# Mutating a nanobody against a KTSC domain-containing protein

The starting design is a nanobody that sits across a helix, a loop and neighboring strands of its target, a KTSC domain-containing protein. All structures and binding outcomes here are computed rather than measured.

Target sequence: MSETTAPRIRLDDVESSQIHSIGHDPATSTLAIRFTKGYGAKRGPGSLYHYSNFSPAEFEAFKAADSLGKHFGQYIKPFPAKYPYHKVAEEQQAA

Starting design: QVQLVETGGGLVQPGGSLRLSCTASGFTDTNFPMNWVRQAPGKGLEWLSGISGNGKITYYVDSVKGRFTISRDNAKNTLYLQMNSLQPDDTAVYFCARVGDDPDNPEGSFAYWGQGTQVTVSS

The two are predicted to dock like this:
């Protein structure tokens, strides 16, 4: 299994109940998604995932979507073999 | 009860064609994106193709492009795989599959599978 620390990709916050922030590295065609964790007033940033094989054109379409959560669920999430992914290992924060 | 049921497998000669069907029942959401996956004897799972919920976007692994066509009929909750120019190394059990919608695992992994249908390509 891959234990490598993924290269950092700048994330921008977004307006979505499911997705906290997204980013893209066009050199590696890597989509970064930080999902939300918790709910209601306690909702905040959750786990970070990198999706491979995600072109710059696909990222522009994703960013332009009316709903990022809906776009992800319709066009990215259902196709894990086309967009292989892994959870990015991050150091645990205190508290 | 949610269920995916594949049909249409069988024995076919090299160069032949088969059309597989996968009928979904019991799911509360309709028009969910779907995938075909196969497992050859003694091998691991190989993803073949995916289709968006409305059927307008399709994806294929390179080894089946031009030979296999994924489609769906949402009025019948049925997914299809048309397989042409079949060769002996297409021999496998073919499954339809969809990812789960578990909020604790938002990243996506196949959660629902049919029982599979056997395709055998032999002279």
């Amino acid at each position: 299994m891959s234990e490598t620390t993924a290269p950092r990709i700048r994330l921008d916050d977004v307006e979505s109940s499911q997705i906290h922030s997204i980013g893209h590295d066009p050199a590696t065609s890597t989509l970064a998604i930080r999902f939300t964790k918790g709910y209601g007033a306690k909702r905040g940033p959750g786990s970070l995932y990198h999706y491979s094989n995600f072109s710059p054109a696909e990222f522009e379409a994703f960013k332009a979507a009316d709903s990022l959560g809906k776009h992800f669920g319709q066009y990215i999430k259902p196709f894990p073999a086309k967009y292989p992914y892994h959870k990015v290992a991050e150091e645990q924060q205190a508290a | 009860q949610v269920q995916l049921v594949e049909t249409g497998g069988g024995l076919v000669q090299p160069g032949g064609s088969l059309r597989l069907s996968c009928t979904a029942s019991g799911f509360t959401d309709t028009n969910f994106p779907m995938n075909w996956v196969r497992q050859a004897p003694g091998k691991g799972l190989e993803w073949l193709s995916g289709i968006s919920g409305n059927g307008k976007i399709t994806y294929y692994v390179d080894s089946v492009k031009g030979r296999f066509t994924i489609s769906r009929d949402n009025a019948k909750n049925t997914l299809y795989l048309q397989m042409n120019s079949l060769q002996p190394d297409d021999t496998a059990v073919y499954f339809c599959a969809r990812v789960g919608d578990d909020p604790d695992n938002p990243e996506g992994s196949f959660a629902y599978w049919g029982q599979g249908t056997q395709v055998t390509v032999s002279s």

Residues are numbered sequentially along each chain, not by an antibody scheme. In the binder's first binding loop, CDR1, Pro33 rests on target Gln74, Pro78 and Phe79, while Asn35 hydrogen-bonds to the Pro78 backbone. In CDR2, Ile57 meets target Tyr75, and Tyr59 lies against target Phe79 and Lys82. Framework Trp47 covers target Ala81.

In CDR3, Val99 touches target Lys77, Pro78 and Pro80, with Phe110 also against Pro80. Binder Pro106 meets target Phe35, and Glu107 lies along target Tyr49 and Tyr85. The backbones of binder Gly100, Glu107 and Gly108 hydrogen-bond to target Lys77, Tyr51 and Tyr85, respectively.

Each round mutates one residue of the working design, the best binder so far.

## Round 1: Gly100 to Leu

Carrying Gly100 to Leu, the nanobody is predicted to bind more weakly than the working design. The glycine backbone hydrogen-bonds to target Lys77, but the variant cannot be placed reliably, so its contacts are unknown. CDR3 may need glycine's flexibility here.

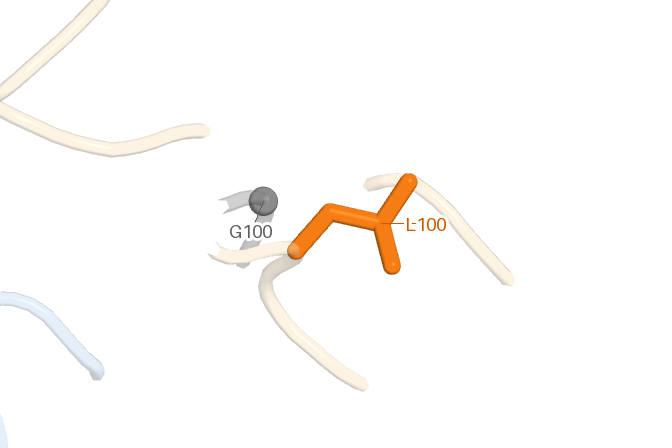
Gly100 to Leu, old residue in gray and new in orange, with no target residue (blue in other close-ups) near enough to draw. Dashes in these pictures mark polar contacts in a single prediction; the text counts only contacts that most of the models share.

## Round 2: Met34 to Leu

Here Met34 to Leu keeps predicted binding steady. This CDR1 methionine only grazes target Phe79, and leucine makes no lasting contact. Exchanging similar hydrophobic residues probably matters little at so marginal a contact, and methionine stays.

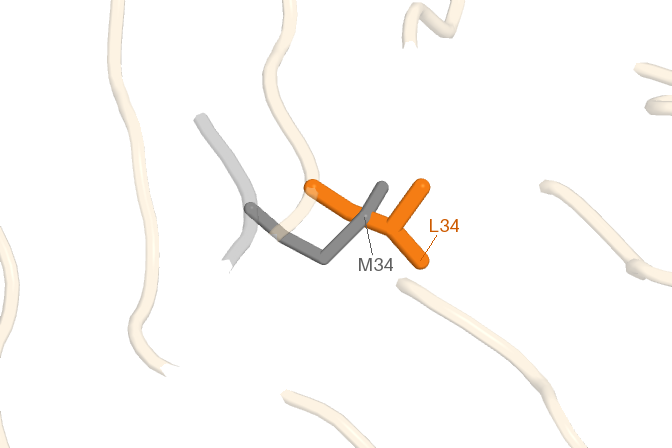
Met34 to Leu, with no target residue close enough to show.

## Round 3: Asn54 to Gln

Judged against the working design, the Asn54 to Gln variant's modelled hold is neither firmer nor looser. The CDR2 asparagine brushes target Tyr75, while the longer glutamine finds no steady partner for its amide. The mutation is not kept.

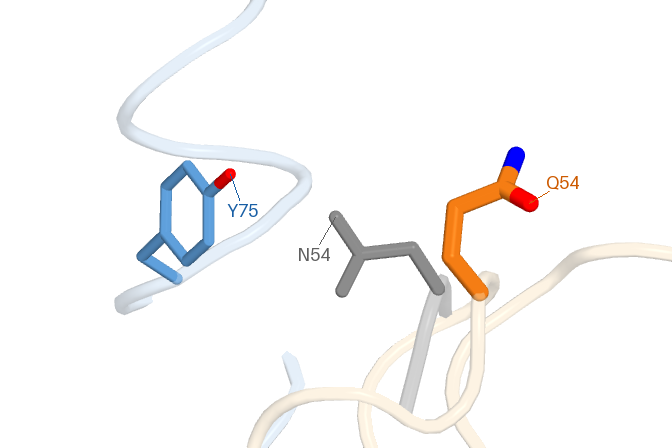
Asn54 to Gln, with target Tyr75.

## Round 4: Tyr59 to Ile

Tyr59 to Ile is worth a look, because it impairs predicted binding. Tyrosine lies against target Phe79 and Lys82, whereas the variant has no dependable placement. A broad ring probably covers the phenyl group and lysine's hydrocarbon stem better than a shorter, branched chain can.

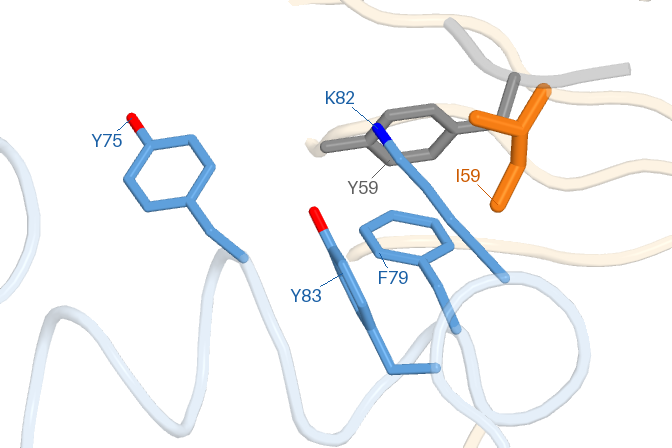
Tyr59 to Ile, with target Tyr75, Phe79, Lys82 and Tyr83.

## Round 5: Asp101 to Trp

With Asp101 to Trp, the nanobody is expected to be a weaker binder. The CDR3 aspartate only skims target Lys77, and where the variant sits is uncertain. Losing a negative charge near lysine may hurt, as may the indole's bulk.

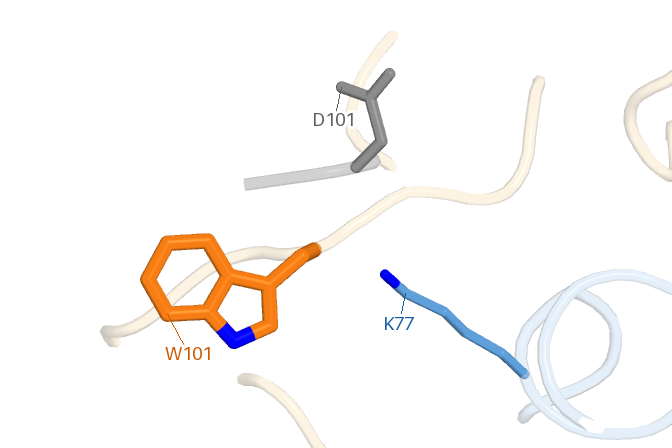
Asp101 to Trp, with target Lys77, the variant laid onto the earlier design's pose.

## Round 6: Ser109 to Leu

Ser109 to Leu lowers computed binding. Serine, in CDR3, lightly touches target Tyr85, and the variant gives no trustworthy arrangement to compare. Leucine may be too large beside binder Gly108, which hydrogen-bonds to that tyrosine.

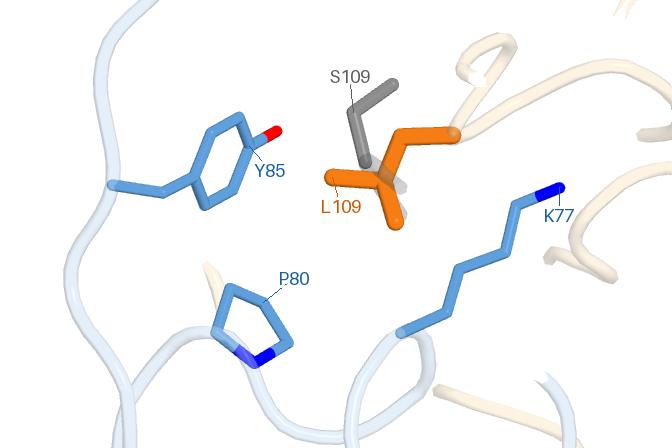
Ser109 to Leu, with target Lys77, Pro80 and Tyr85.

## Round 7: Asn54 to Val

Compared with the working design, the Asn54 to Val variant has about the same predicted grip. The faint contact with target Tyr75 gives way to no persistent one. Since neither glutamine nor valine matters, this position seems to contribute little, and asparagine remains.

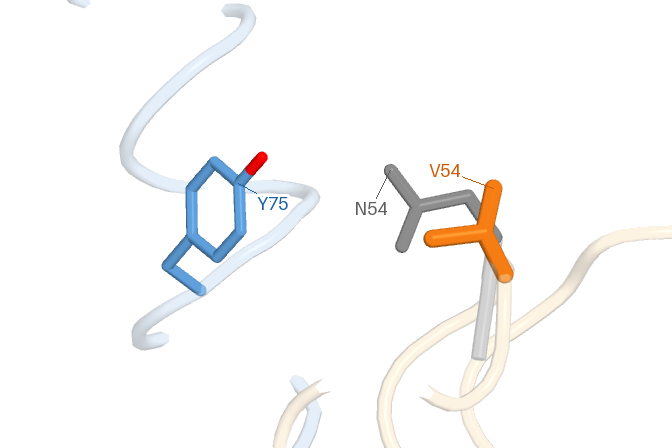
Asn54 to Val, with target Tyr75.

## Round 8: Ile57 to Val

Ile57 to Val deserves attention, because it improves predicted binding. Valine, one carbon smaller, still rests on Tyr75 of the target helix. Meanwhile, in CDR3, Gly100 loses its backbone hydrogen bond to target Lys77, the backbones of Asp102 and Asn105 bond to that lysine instead, and Pro106 gains contact with target Tyr49.

The smaller side chain may let the whole nanobody settle differently, showing how a mutation in one loop can affect another. Val57 enters the working design.

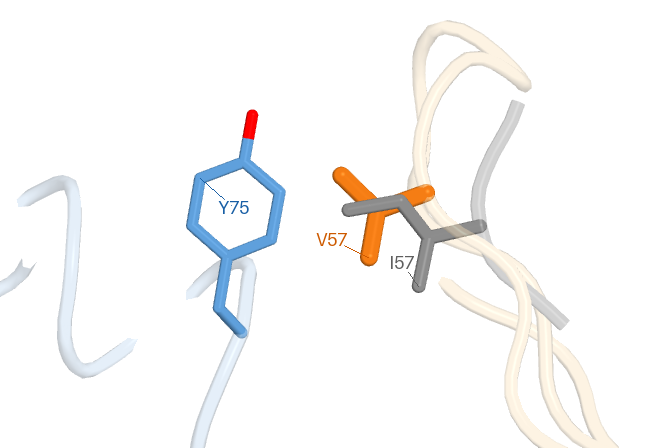
Ile57 to Val, with target Tyr75.

## Round 9: Gly100 to Ile

Carrying Gly100 to Ile, the nanobody is predicted to bind far more weakly than the new working design. Glycine now only grazes target Lys77, yet the variant finds no reliable fit. As with leucine, the likely cause is bulk or restricted backbone freedom within CDR3.

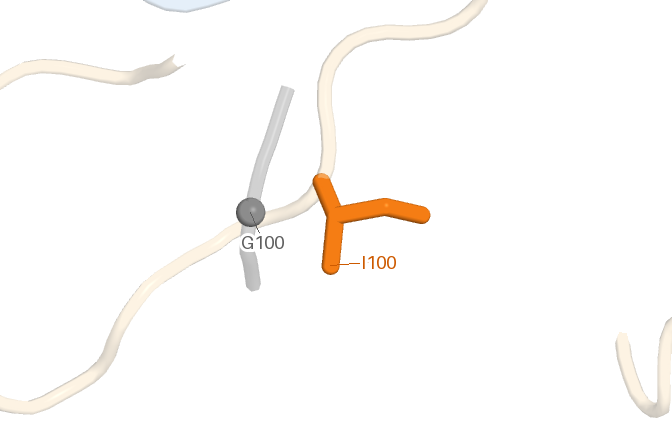
Gly100 to Ile, with no target residue near enough to draw.

## Round 10: Ser109 to Thr

Here Ser109 to Thr raises predicted binding. Both residues merely brush target Tyr85, so the contacts do not explain the gain. Unlike leucine, threonine stays small and keeps a hydroxyl, and its branching might steady the loop. Thr109 is carried forward with Val57.

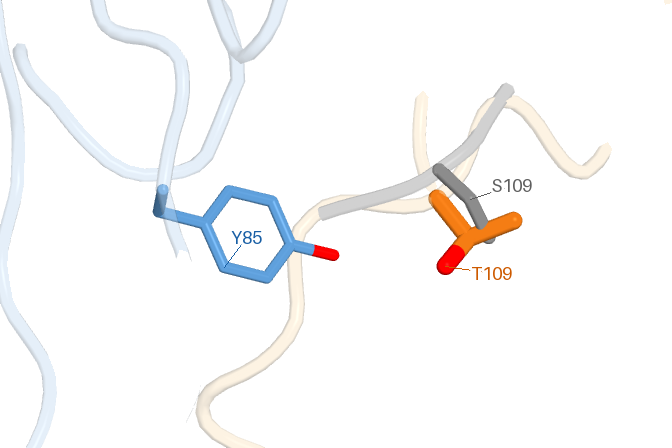
Ser109 to Thr, with target Tyr85.

## Round 11: Gly108 to Glu

Judged against the working design, the Gly108 to Glu variant's modelled hold is much looser. The glycine backbone hydrogen-bonds to target Tyr85, while the variant's position is unresolved. So close an approach to the strand may leave no room for a long, charged side chain.

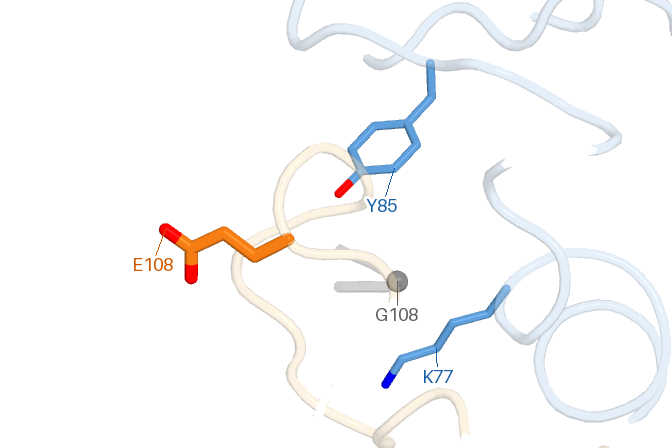
Gly108 to Glu, with target Lys77 and Tyr85, the variant laid onto the earlier design's pose.

## Round 12: Pro103 to Leu

Pro103 to Leu is worth examining, because it greatly impairs predicted binding. In the working design, this CDR3 proline's backbone hydrogen-bonds to target Gln18. Leucine loses that bond and instead lies against target Gln18, Gly69 and Phe72. The added packing apparently cannot replace the bond, or the shape that proline's ring gives the loop.

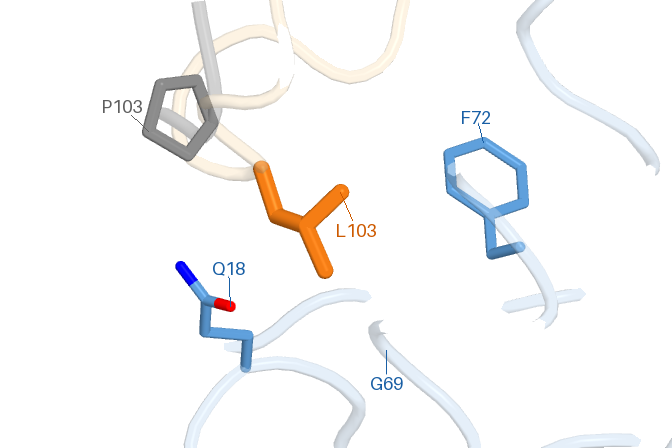
Pro103 to Leu, with target Gln18, Gly69 and Phe72.

## Round 13: Glu107 to Pro

With Glu107 to Pro, the nanobody is expected to be a far weaker binder. Glutamate lies along target Tyr49 and Tyr85 and by now hydrogen-bonds to Tyr49. Proline touches both rings and target Phe35, but lacks that bond.

Binder Asp102 and Asn105 also lose their backbone bonds to target Lys77, although Asp101 gains a salt bridge to it. Proline probably reshapes CDR3 at a cost that the new contacts cannot repay.

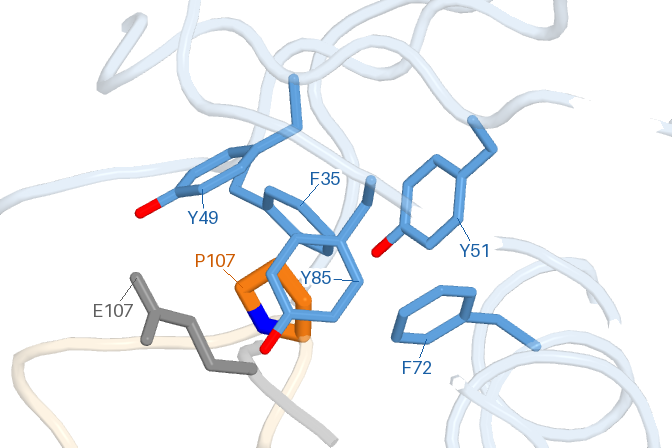
Glu107 to Pro, with target Phe35, Tyr49, Tyr51, Phe72 and Tyr85.

## Round 14: Pro106 to Asp

Pro106 to Asp sharply lowers computed binding. Proline nestles among target Phe35, Tyr49 and Phe72, and the variant cannot be positioned with confidence. This aromatic patch suits a nonpolar ring, whereas a carboxylate would probably pay heavily for shedding its water there.

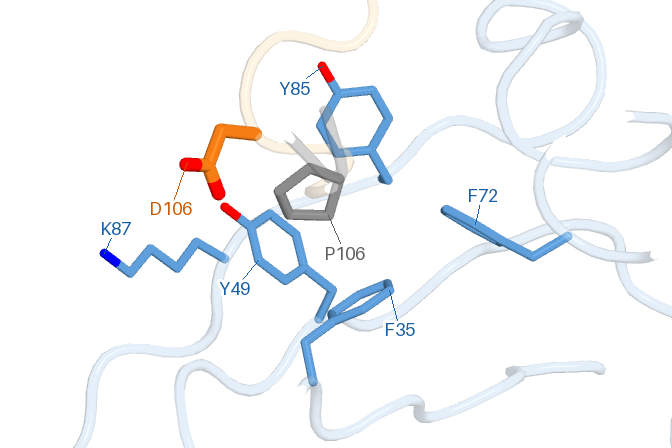
Pro106 to Asp, with target Phe35, Tyr49, Phe72, Tyr85 and Lys87, the variant laid onto the earlier design's pose.

## Round 15: Asn35 to Met

Beside the working design, the Asn35 to Met variant has a looser predicted hold. Asparagine hydrogen-bonds to the backbone of target Pro78 and touches Phe79, while methionine simply leans on Pro78.

Elsewhere, binder Trp47 gains a hydrogen bond to the Pro78 backbone and contact with Phe79, and the backbone of binder Asn31 bonds to target Gln74. However, binder Pro33 and Phe110 part from target Phe79 and Pro80, respectively. The longer, nonpolar residue seems to shift the interface into a poorer fit.

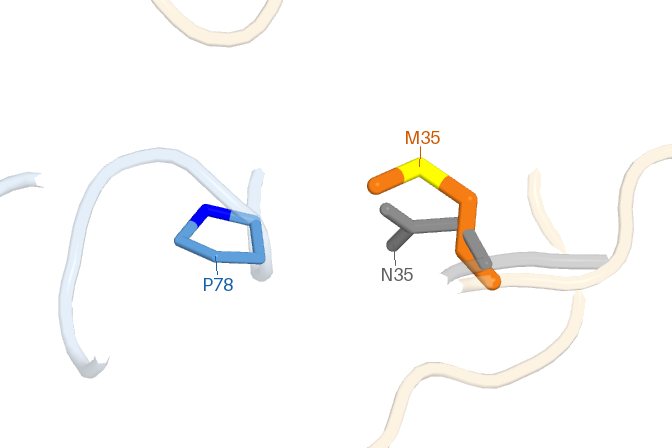
Asn35 to Met, with target Pro78, the old binder laid onto the new pose.

## Round 16: Glu107 to Asp

Glu107 to Asp merits a look, because it weakens predicted binding. Aspartate keeps the charge and the hydrogen bond to target Tyr49 but loses the packing against Tyr49 and Tyr85. Proline does the reverse, which suggests that this position needs both glutamate's reach and its polar tip.

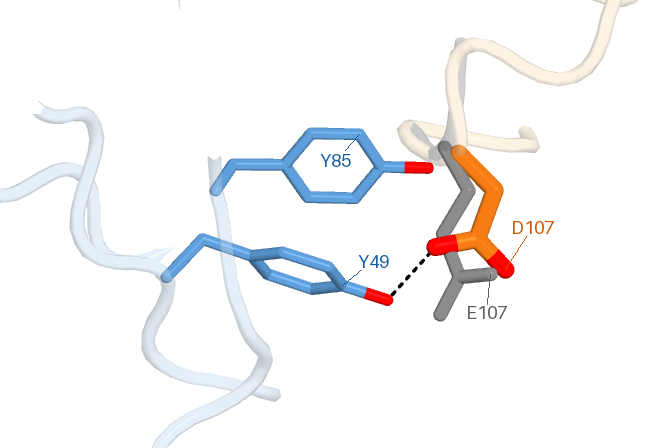
Glu107 to Asp, with target Tyr49 and Tyr85.

## Round 17: Asn35 to Asp

Carrying Asn35 to Asp, the nanobody is predicted to bind far more weakly. Asparagine bonds to the target Pro78 backbone and touches Phe79, but the variant has no convincing placement. A proline carbonyl needs a hydrogen-bond donor, which neither methionine nor charged aspartate offers. Burying a charge may explain the larger loss here.

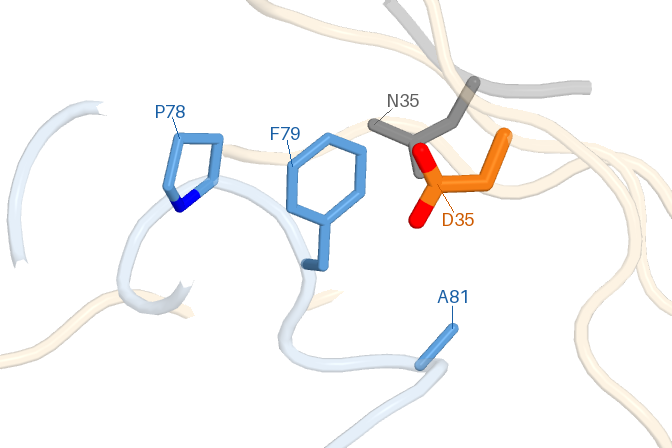
Asn35 to Asp, with target Pro78, Phe79 and Ala81.

## Round 18: Gly53 to His

Here Gly53 to His raises predicted binding. This CDR2 glycine has no stable target contact, whereas histidine lies against Gln74 and Tyr75 of the target helix. Its flat, polar ring plausibly suits both an amide and an aromatic neighbor, filling unused space. His53 joins the working design.

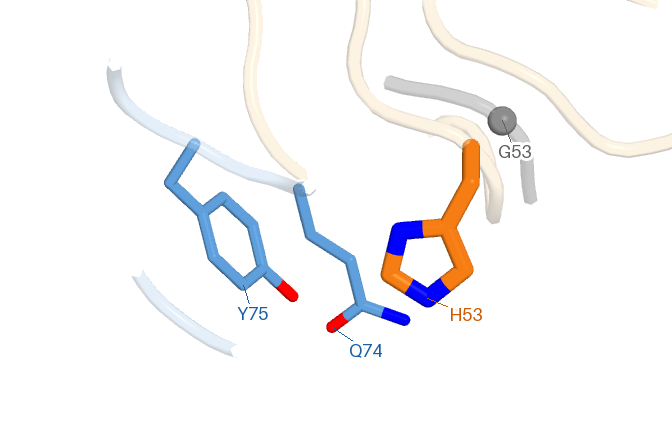
Gly53 to His, with target Gln74 and Tyr75.

## The design with Gly53 to His, Ile57 to Val and Ser109 to Thr

The best design overall carries these three mutations. It is predicted to bind far better than the starting design, with moderate confidence in the modelled interface.

Final design: QVQLVETGGGLVQPGGSLRLSCTASGFTDTNFPMNWVRQAPGKGLEWLSGISHNGKVTYYVDSVKGRFTISRDNAKNTLYLQMNSLQPDDTAVYFCARVGDDPDNPEGTFAYWGQGTQVTVSS

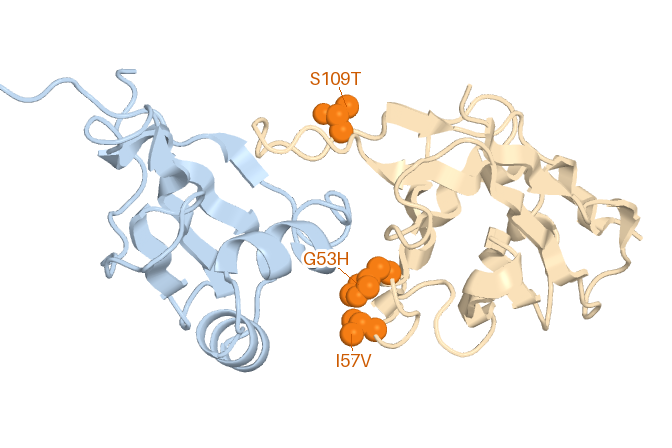
The whole final complex, with the target pale blue, the binder pale orange and side chains that differ from the start as orange spheres.

## What this target wants from a binder

Along the target loop from Lys77 to Tyr83, the predictions favor a compact, neutral hydrogen-bond donor at binder position 35 and an aromatic ring at 59, where the final design's tyrosine also hydrogen-bonds to target Tyr83. Binder Pro33, Trp47, Val99 and Phe110 supply nonpolar packing, though no round tests them.

Against the target helix, they favor histidine at binder position 53 and the smaller valine over isoleucine at 57. The substitutions tried at binder positions 34 and 54 make little difference.

On the target's aromatic strands, they favor nonpolar proline at binder position 106 and full-length glutamate at 107. The surrounding CDR3 hydrogen-bonds through its backbone to target Lys77 and Tyr85, and fares best with Gly100, Asp101, Pro103, Gly108 and a small, hydroxyl-bearing Thr109.

The predictions disfavor bulky residues at binder positions 100, 101, 108 and 109, negative charge at 35 or 106, and either replacing Pro103 with leucine or introducing proline at 107, even though both add packing.